# Mutations in a minibinder against a Streptococcus parauberis DUF4298 protein

Target, from the DUF4298 domain-containing protein of Streptococcus parauberis: MIYKKNINIVKKIEKLMKSIEGLQAVYEDYRELRTFYDSVEWQSLYKETTENNRLDVLDENQLFDLIGQHNDCLGDLLELSATMYKEI

Starting binder, 90 residues: SDEEQAEAEEEEVKEIEAEAAAGELTADEIANHIKRTRKKKAWLEYRLNRLENEYNNGAEYPEVVKRLITRTKGRVVRAGKTLNRIRALQ

In silico complex, binder last:
Amino acid sequence: MIYKKNINIVKKIEKLMKSIEGLQAVYEDYRELRTFYDSVEWQSLYKETTENNRLDVLDENQLFDLIGQHNDCLGDLLELSATMYKEI
Amino acid sequence: SDEEQAEAEEEEVKEIEAEAAAGELTADEIANHIKRTRKKKAWLEYRLNRLENEYNNGAEYPEVVKRLITRTKGRVVRAGKTLNRIRALQ
Repeated sequence: MIYKKNINIVKKIEKLMKSIEGLQAVYEDYRELRTFYDSVEWQSLYKETTENNRLDVLDENQLFDLIGQHNDCLGDLLELSATMYKEI
Repeated sequence: SDEEQAEAEEEEVKEIEAEAAAGELTADEIANHIKRTRKKKAWLEYRLNRLENEYNNGAEYPEVVKRLITRTKGRVVRAGKTLNRIRALQ
């Protein structure tokens, strides 16, 4: 019973650490895309391509949803970090 | 596209409904789906407000902003319907 809880906790921590490493590896690219999709330059490009070809970088719905997910994740991480720090 | 986004949204809700019907979702998992959907709807409403302000204040590309307003309104309406469908699973 306690042995199974220890194994499960270890797996969850390892998965979180790998996810953090993954986000760190792409974070600067993510910031650049987020800034671009809020820009006048994006609107100009979007107007030019709406009736022709679209690049994957112009998929506003997917990136907007990703930004929202990142905001939610950040809030959860901050809350968990505060909880763990106060209890050590 | 808008159509692809709406189809993806519908498929996701149908998967949640199917899992609930199969007894595969706990009350906590359903509550988490509600929480995430409510947050998504609020995020879309924030964007809609920003786009409307930009349009009203003389956007550089008003035809682009107007199109985005229309698309975002559709997403807000669908998020509200999704929220109602998931709440019905409680």

The target's site is helical, mixing aromatic residues (Tyr37, Trp42, Tyr46, Phe64) with acidic ones (Asp38, Glu60, Asp65, Asp72, Asp76, Glu79). The binder faces it mainly with helices 2 and 3 and the loop between them. All structures and outcomes here are computed predictions, with no measurements behind them.

Each variant is made from, and compared with, the running best, initially the starting binder. Mutations carry forward only when the variant improves on it. Residues belong to the binder unless marked as the target's.

## E54N

Does E54N bring a gain, a loss or no change? A predicted loss. Glu54 in helix 2 hydrogen-bonds to target Gln43. Asparagine may be too short to reach, though the variant cannot be placed reliably enough to tell.

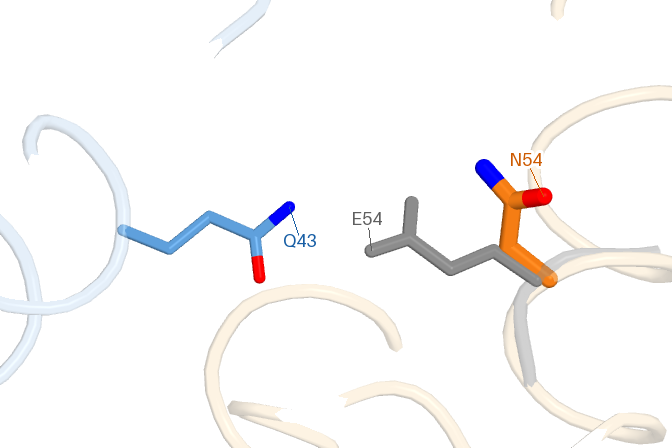
E54N overlaid on the earlier pose near target Gln43, with the old side chain gray, the new one orange and the target's residues blue. Dashes in these pictures mark polar contacts in a single prediction; a bond that most other predictions lack is treated as absent in the text.

## R75K

Would R75K hurt the binder's grip? Yes, it is predicted to weaken binding. Arg75 in helix 3 hydrogen-bonds to target Asn61 and forms a salt bridge with target Asp65. The variant's binding mode is uncertain, but lysine keeps the charge, suggesting that arginine's reach or branched tip matters.

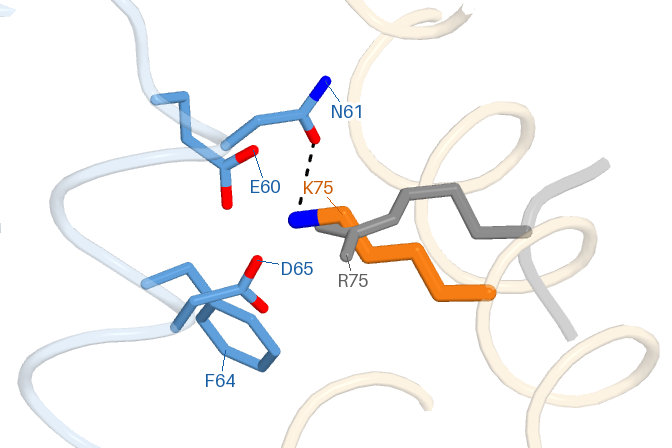
R75K beside target Glu60, Asn61, Phe64 and Asp65.

## L44Y

Does L44Y hurt or help binding? In the model, it hurts. Leu44 in helix 2 rests against target Phe64. No dependable complex emerges with tyrosine, whose larger ring may crowd this spot.

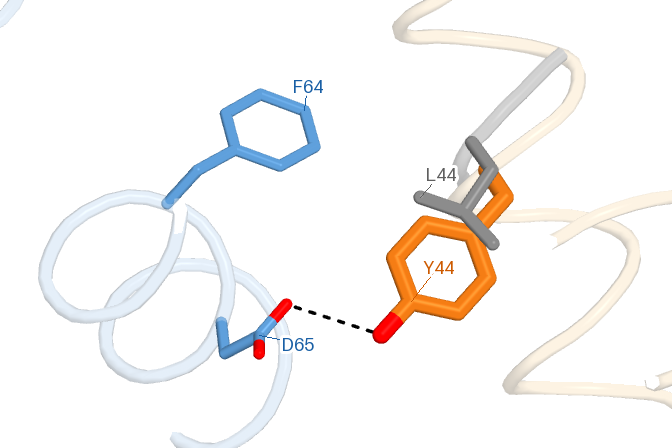
L44Y beside target Phe64 and Asp65.

## D2L and Y61L

Suppose D2L and Y61L were present: would the binder be poorer? Yes, a poorer binder is predicted. Asp2 in helix 1 only grazes target Asn61, while Tyr61 in the loop lies across target Val40, Gln43, Ser44 and Lys47. Losing that ring could matter, but the new contacts are unresolved and neither mutation is tested alone.

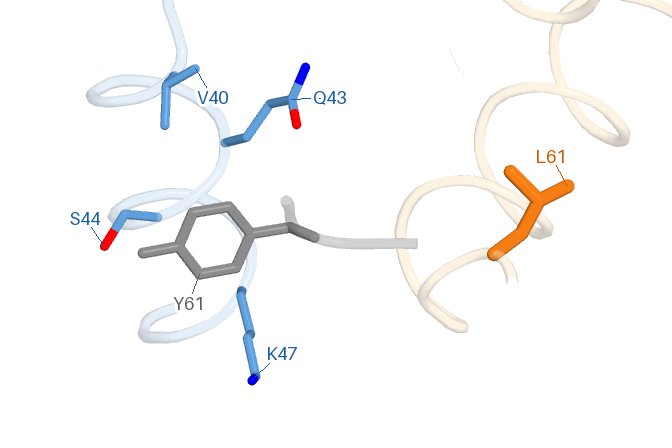
Y61L overlaid on the earlier pose, with target Val40, Gln43, Ser44 and Lys47.

## K39R

Would K39R make the binder better? The prediction is yes, and this variant becomes the running best. Lys39 in helix 2 simply leans on target Asp72. Arginine forms salt bridges with target Asp72, Asp76 and Glu79 and touches target Gly75. Its broad charged group probably suits this acidic cluster well enough to offset losses elsewhere, including Trp43's hydrogen bond to the backbone of target Phe64.

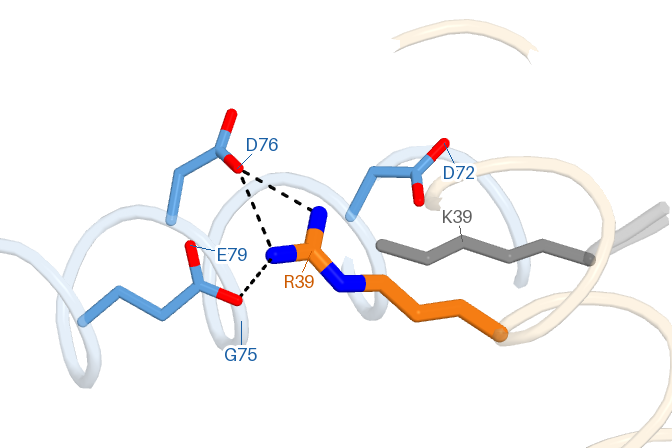
K39R beside target Asp72, Gly75, Asp76 and Glu79.

## K35M and R36K

How do K35M and R36K affect binding? Very unfavourably: predicted binding suffers greatly. In helix 2, Lys35 pairs with target Glu79, and Arg36 with target Asp72 and Asp76. The variant has no trustworthy placement. Removing one positive charge and shortening its neighbour may together loosen the hold on these acids.

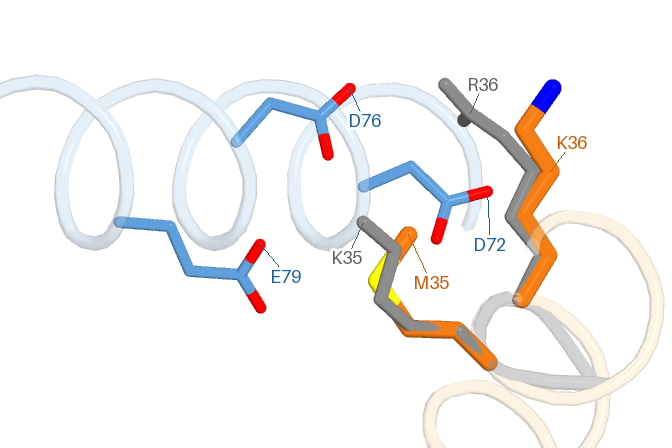
K35M and R36K overlaid on the earlier pose, with target Asp72, Asp76 and Glu79.

## R47I and R50N

Gain, loss or no change from R47I with R50N? A computed loss. Both helix 2 arginines form salt bridges with target Asp38, and Arg47 also hydrogen-bonds to target Tyr37. Ile47 retains only the contact with target Phe64, and Asn50 finds no lasting partner. Abandoning target Asp38 is a plausible cause.

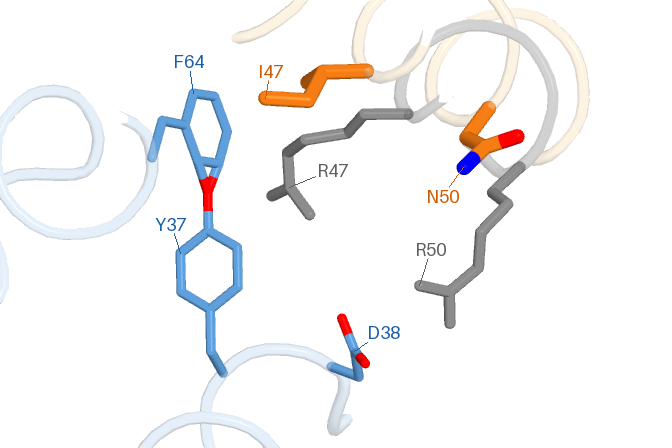
R47I and R50N beside target Tyr37, Asp38 and Phe64.

## E60D

Would E60D loosen the binder's grip? No, binding is expected to hold steady, and the mutation is not kept. Both glutamate and aspartate at this loop position sit against target Val40, so the extra length seems dispensable.

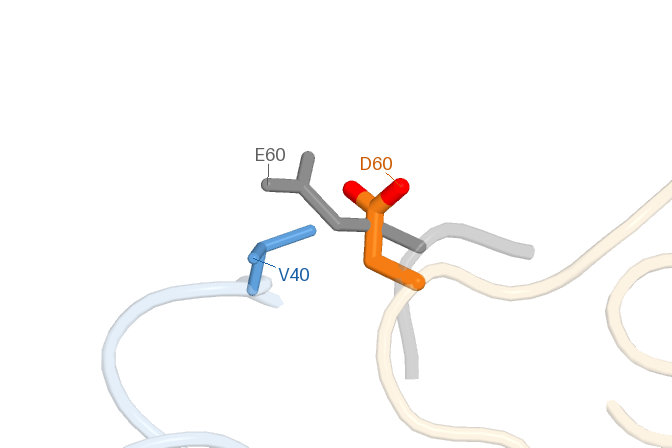
E60D beside target Val40.

## K35R

Does K35R help or hurt? Neither, by prediction, so Lys35 stays. Arginine preserves the salt bridge to target Glu79, suggesting that either positive side chain serves. A new bridge from Arg67 to target Glu51 brings no evident benefit.

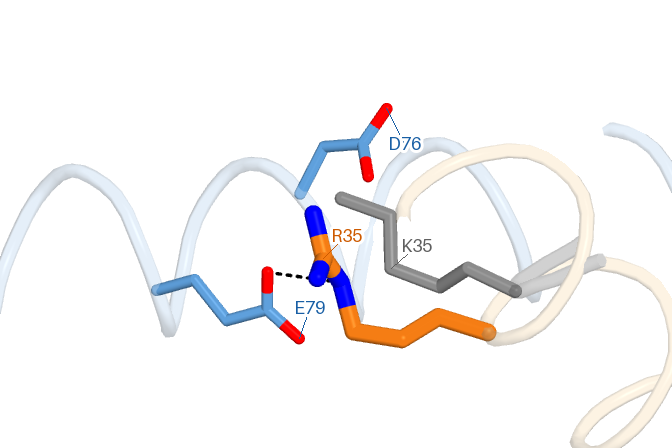
K35R beside target Asp76 and Glu79.

## E54L and E60Q

With E54L and E60Q present, would this be a poorer binder? Yes, as modelled. Leucine cannot make Glu54's hydrogen bond and only brushes target Gln43, while Gln60 nearly loses touch with target Val40. Either change could contribute.

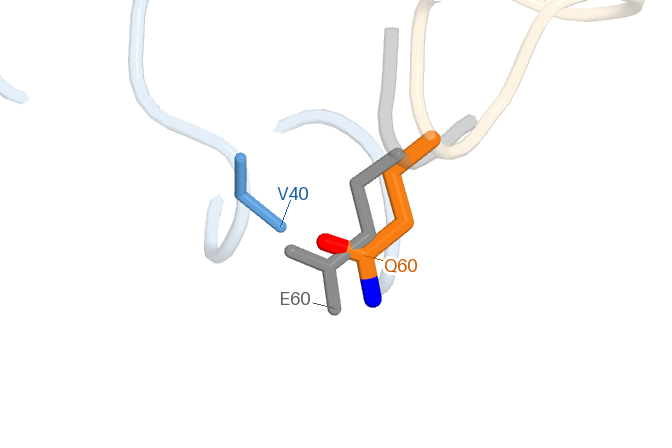
E60Q beside target Val40.

## L68Q

Would L68Q improve the binder? Probably not; its predicted binding is worse. Leu68 in helix 3 nestles against target Trp42 and Glu60, and glutamine keeps only the tryptophan contact. A polar amide is presumably a poorer match for that aromatic surface.

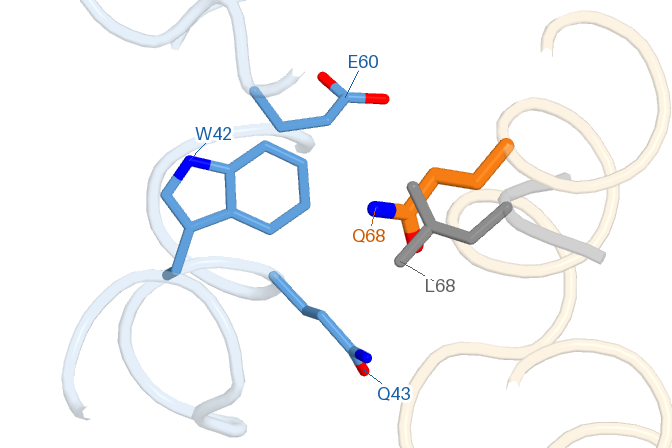
L68Q beside target Trp42, Gln43 and Glu60.

## Y61N and V64L

What is the effect of Y61N with V64L? Unfavourable: modelled binding suffers. Val64 in helix 3 fits against target Gln43, Tyr46 and Lys47, beside the surface covered by Tyr61. The variant's arrangement is unclear, so this pair alone cannot distinguish a missing ring from an oversized leucine.

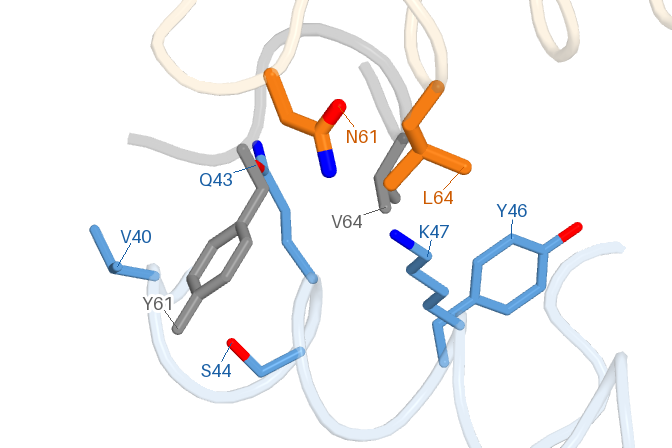
Y61N and V64L beside target Val40, Gln43, Ser44, Tyr46 and Lys47.

## R39L

Is R39L a gain, a loss or neither? A large predicted loss. Leucine cannot reproduce Arg39's salt bridges to target Asp72, Asp76 and Glu79, and no convincing complex is found. Together with K39R, this suggests that the patch rewards a positive group able to span several acids.

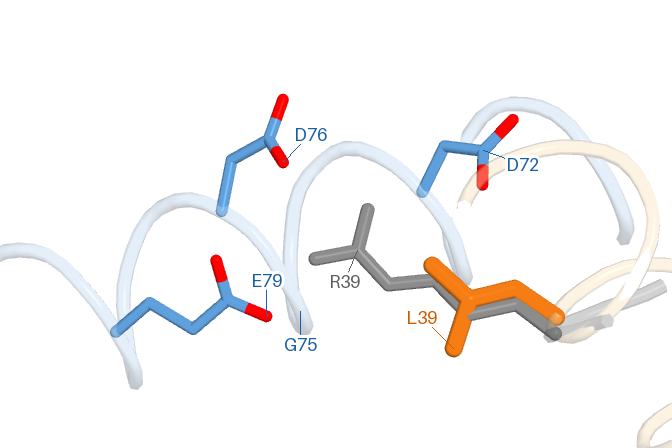
R39L overlaid on the earlier pose, with target Asp72, Gly75, Asp76 and Glu79.

## Y61N

Would Y61N alone weaken the grip? No, predicted binding is about the same, and Tyr61 stays. Asparagine covers less surface but hydrogen-bonds to target Gln43 and Lys47, which may compensate. The earlier loss with Y61N and V64L therefore points to V64L, alone or in combination.

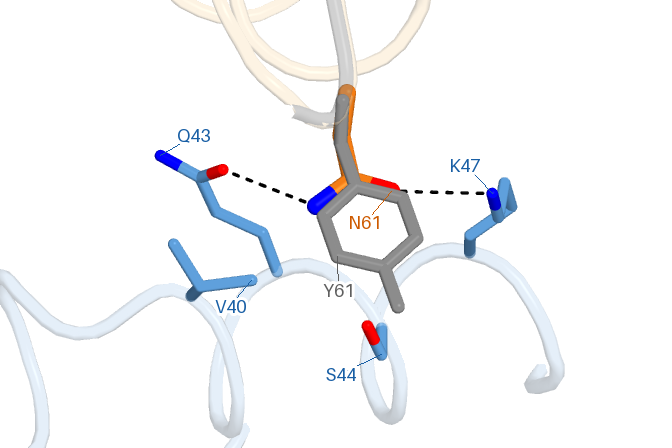
Y61N beside target Val40, Gln43, Ser44 and Lys47.

## R36V and R67M

Do R36V and R67M hurt or help? They are predicted to help, and both enter the running best. Val36 gives up the salt bridges to target Asp72 and Asp76. In helix 3, Met67 stays against target Tyr46 without arginine's hydrogen bond. Elsewhere, Trp43 regains its bond to the target backbone and Arg71 pairs with target Glu51, while Lys35 and Arg39 lose some acid pairing. These mixed changes do not clearly explain the gain, and neither mutation can take sole credit.

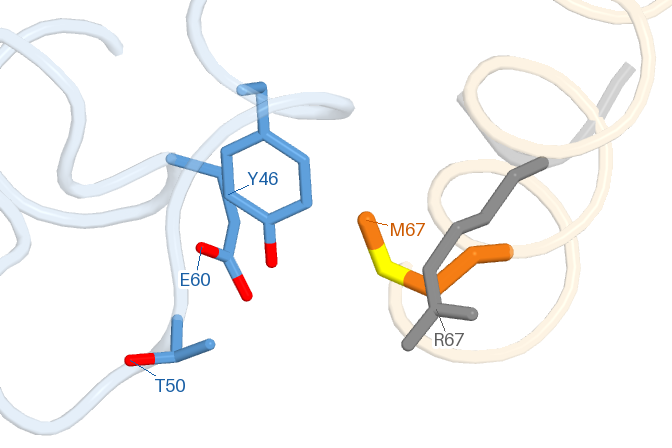
R67M beside target Tyr46, Thr50 and Glu60.

## M67E

Suppose M67E were added: would binding be poorer? Yes, according to the prediction. Glutamate still touches target Tyr46 and even adds a hydrogen bond to it, but Arg71's bridge to target Glu51 and Trp43's backbone bond disappear. A negative charge may be unwelcome against this acidic site.

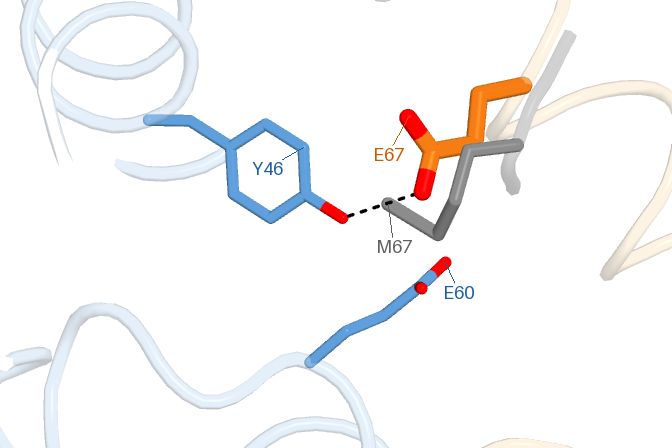
M67E beside target Tyr46 and Glu60.

## R47M

Would R47M make a better binder? Probably not; it is predicted to be far worse. Arg47 lies against target Tyr37 and Phe64 while bonding to target Tyr37 and Asp38. The variant cannot be positioned with confidence. As with isoleucine earlier, a hydrophobic chain seems unable to replace the charged tip.

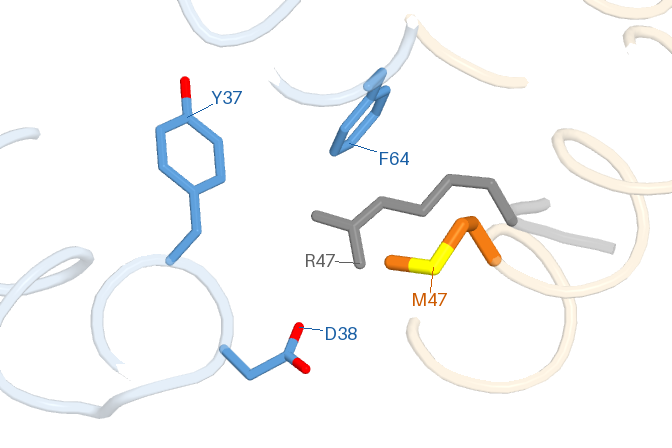
R47M beside target Tyr37, Asp38 and Phe64.

## E54Y and R75H

How does binding respond to E54Y with R75H? Very unfavourably, with a steep predicted drop. The pair replaces the partner of target Gln43 with a bulky ring, and that of target Asn61 and Asp65 with a shorter, mostly neutral histidine. Both could contribute, though no reliable structure shows how.

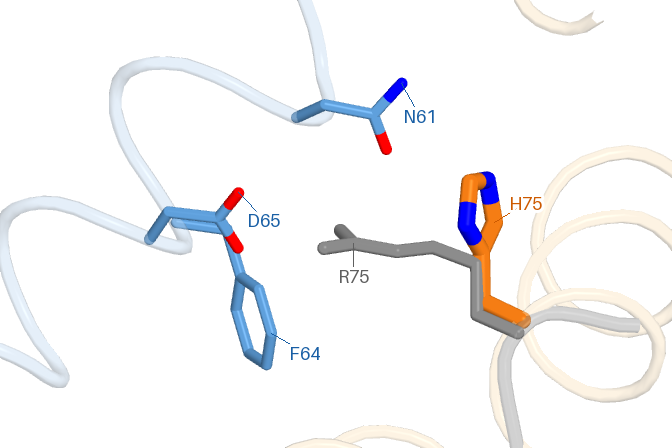
R75H overlaid on the earlier pose, with target Asn61, Phe64 and Asp65.

## L44A

Gain, loss or no change from L44A? A large predicted gain, making this the running best. Alanine still touches target Phe64. The backbone of Ser1 now hydrogen-bonds to target Asn61, Gln5 bonds to target Asp65, and Lys35 pairs with target Asp76, although Arg71 and Arg75 lose some polar contacts. With tyrosine worse than leucine and alanine far better, a small side chain plausibly lets the helices settle more comfortably against the target.

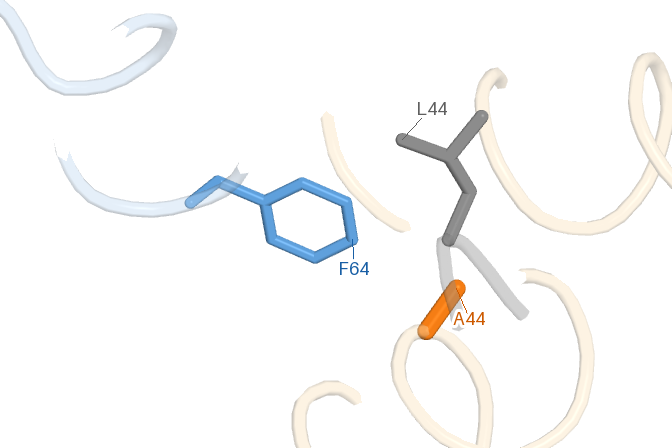
L44A beside target Phe64.

## What this target wants from a binder

The overall best design carries R36V, K39R, L44A and R67M, and is predicted to bind far better than the start, with a confidently modelled interface.

Its sequence: SDEEQAEAEEEEVKEIEAEAAAGELTADEIANHIKVTRRKKAWAEYRLNRLENEYNNGAEYPEVVKMLITRTKGRVVRAGKTLNRIRALQ

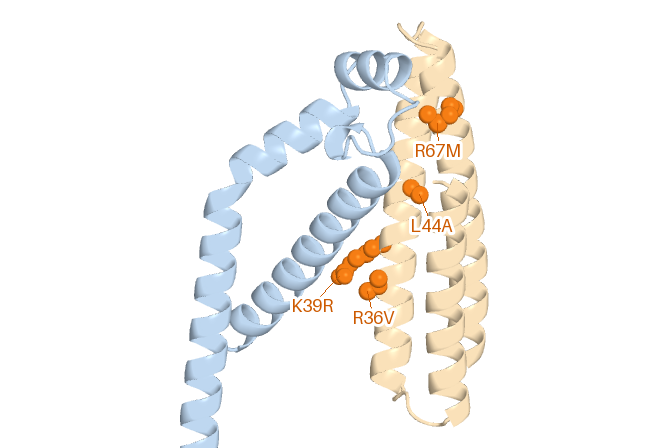
The whole final complex, with the target pale blue, the binder pale orange and side chains that differ from the start as orange spheres.

The predictions favour arginine at binder position 39, facing target Asp72, Asp76 and Glu79; at 47, facing target Tyr37 and Asp38; and at 75, near target Glu60 and Asn61. Either lysine or arginine serves at 35. Not every salt bridge is needed, since Val36 with Met67 outperforms arginines at those positions.

Around the target's aromatic residues, they favour a small alanine at 44, valine at 64, methionine at 67 and leucine at 68. Trp43 lies across target Tyr37, Phe64, Ile67 and Gly68, though no variant tests it. Glu54 appears worth keeping for its hydrogen bond, while the loop tolerates aspartate at 60 or asparagine at 61.

The predictions argue against hydrophobic replacements at 39 or 47, shorter side chains at 75, bulk at 44 and probably 64, glutamate at 67 and glutamine at 68.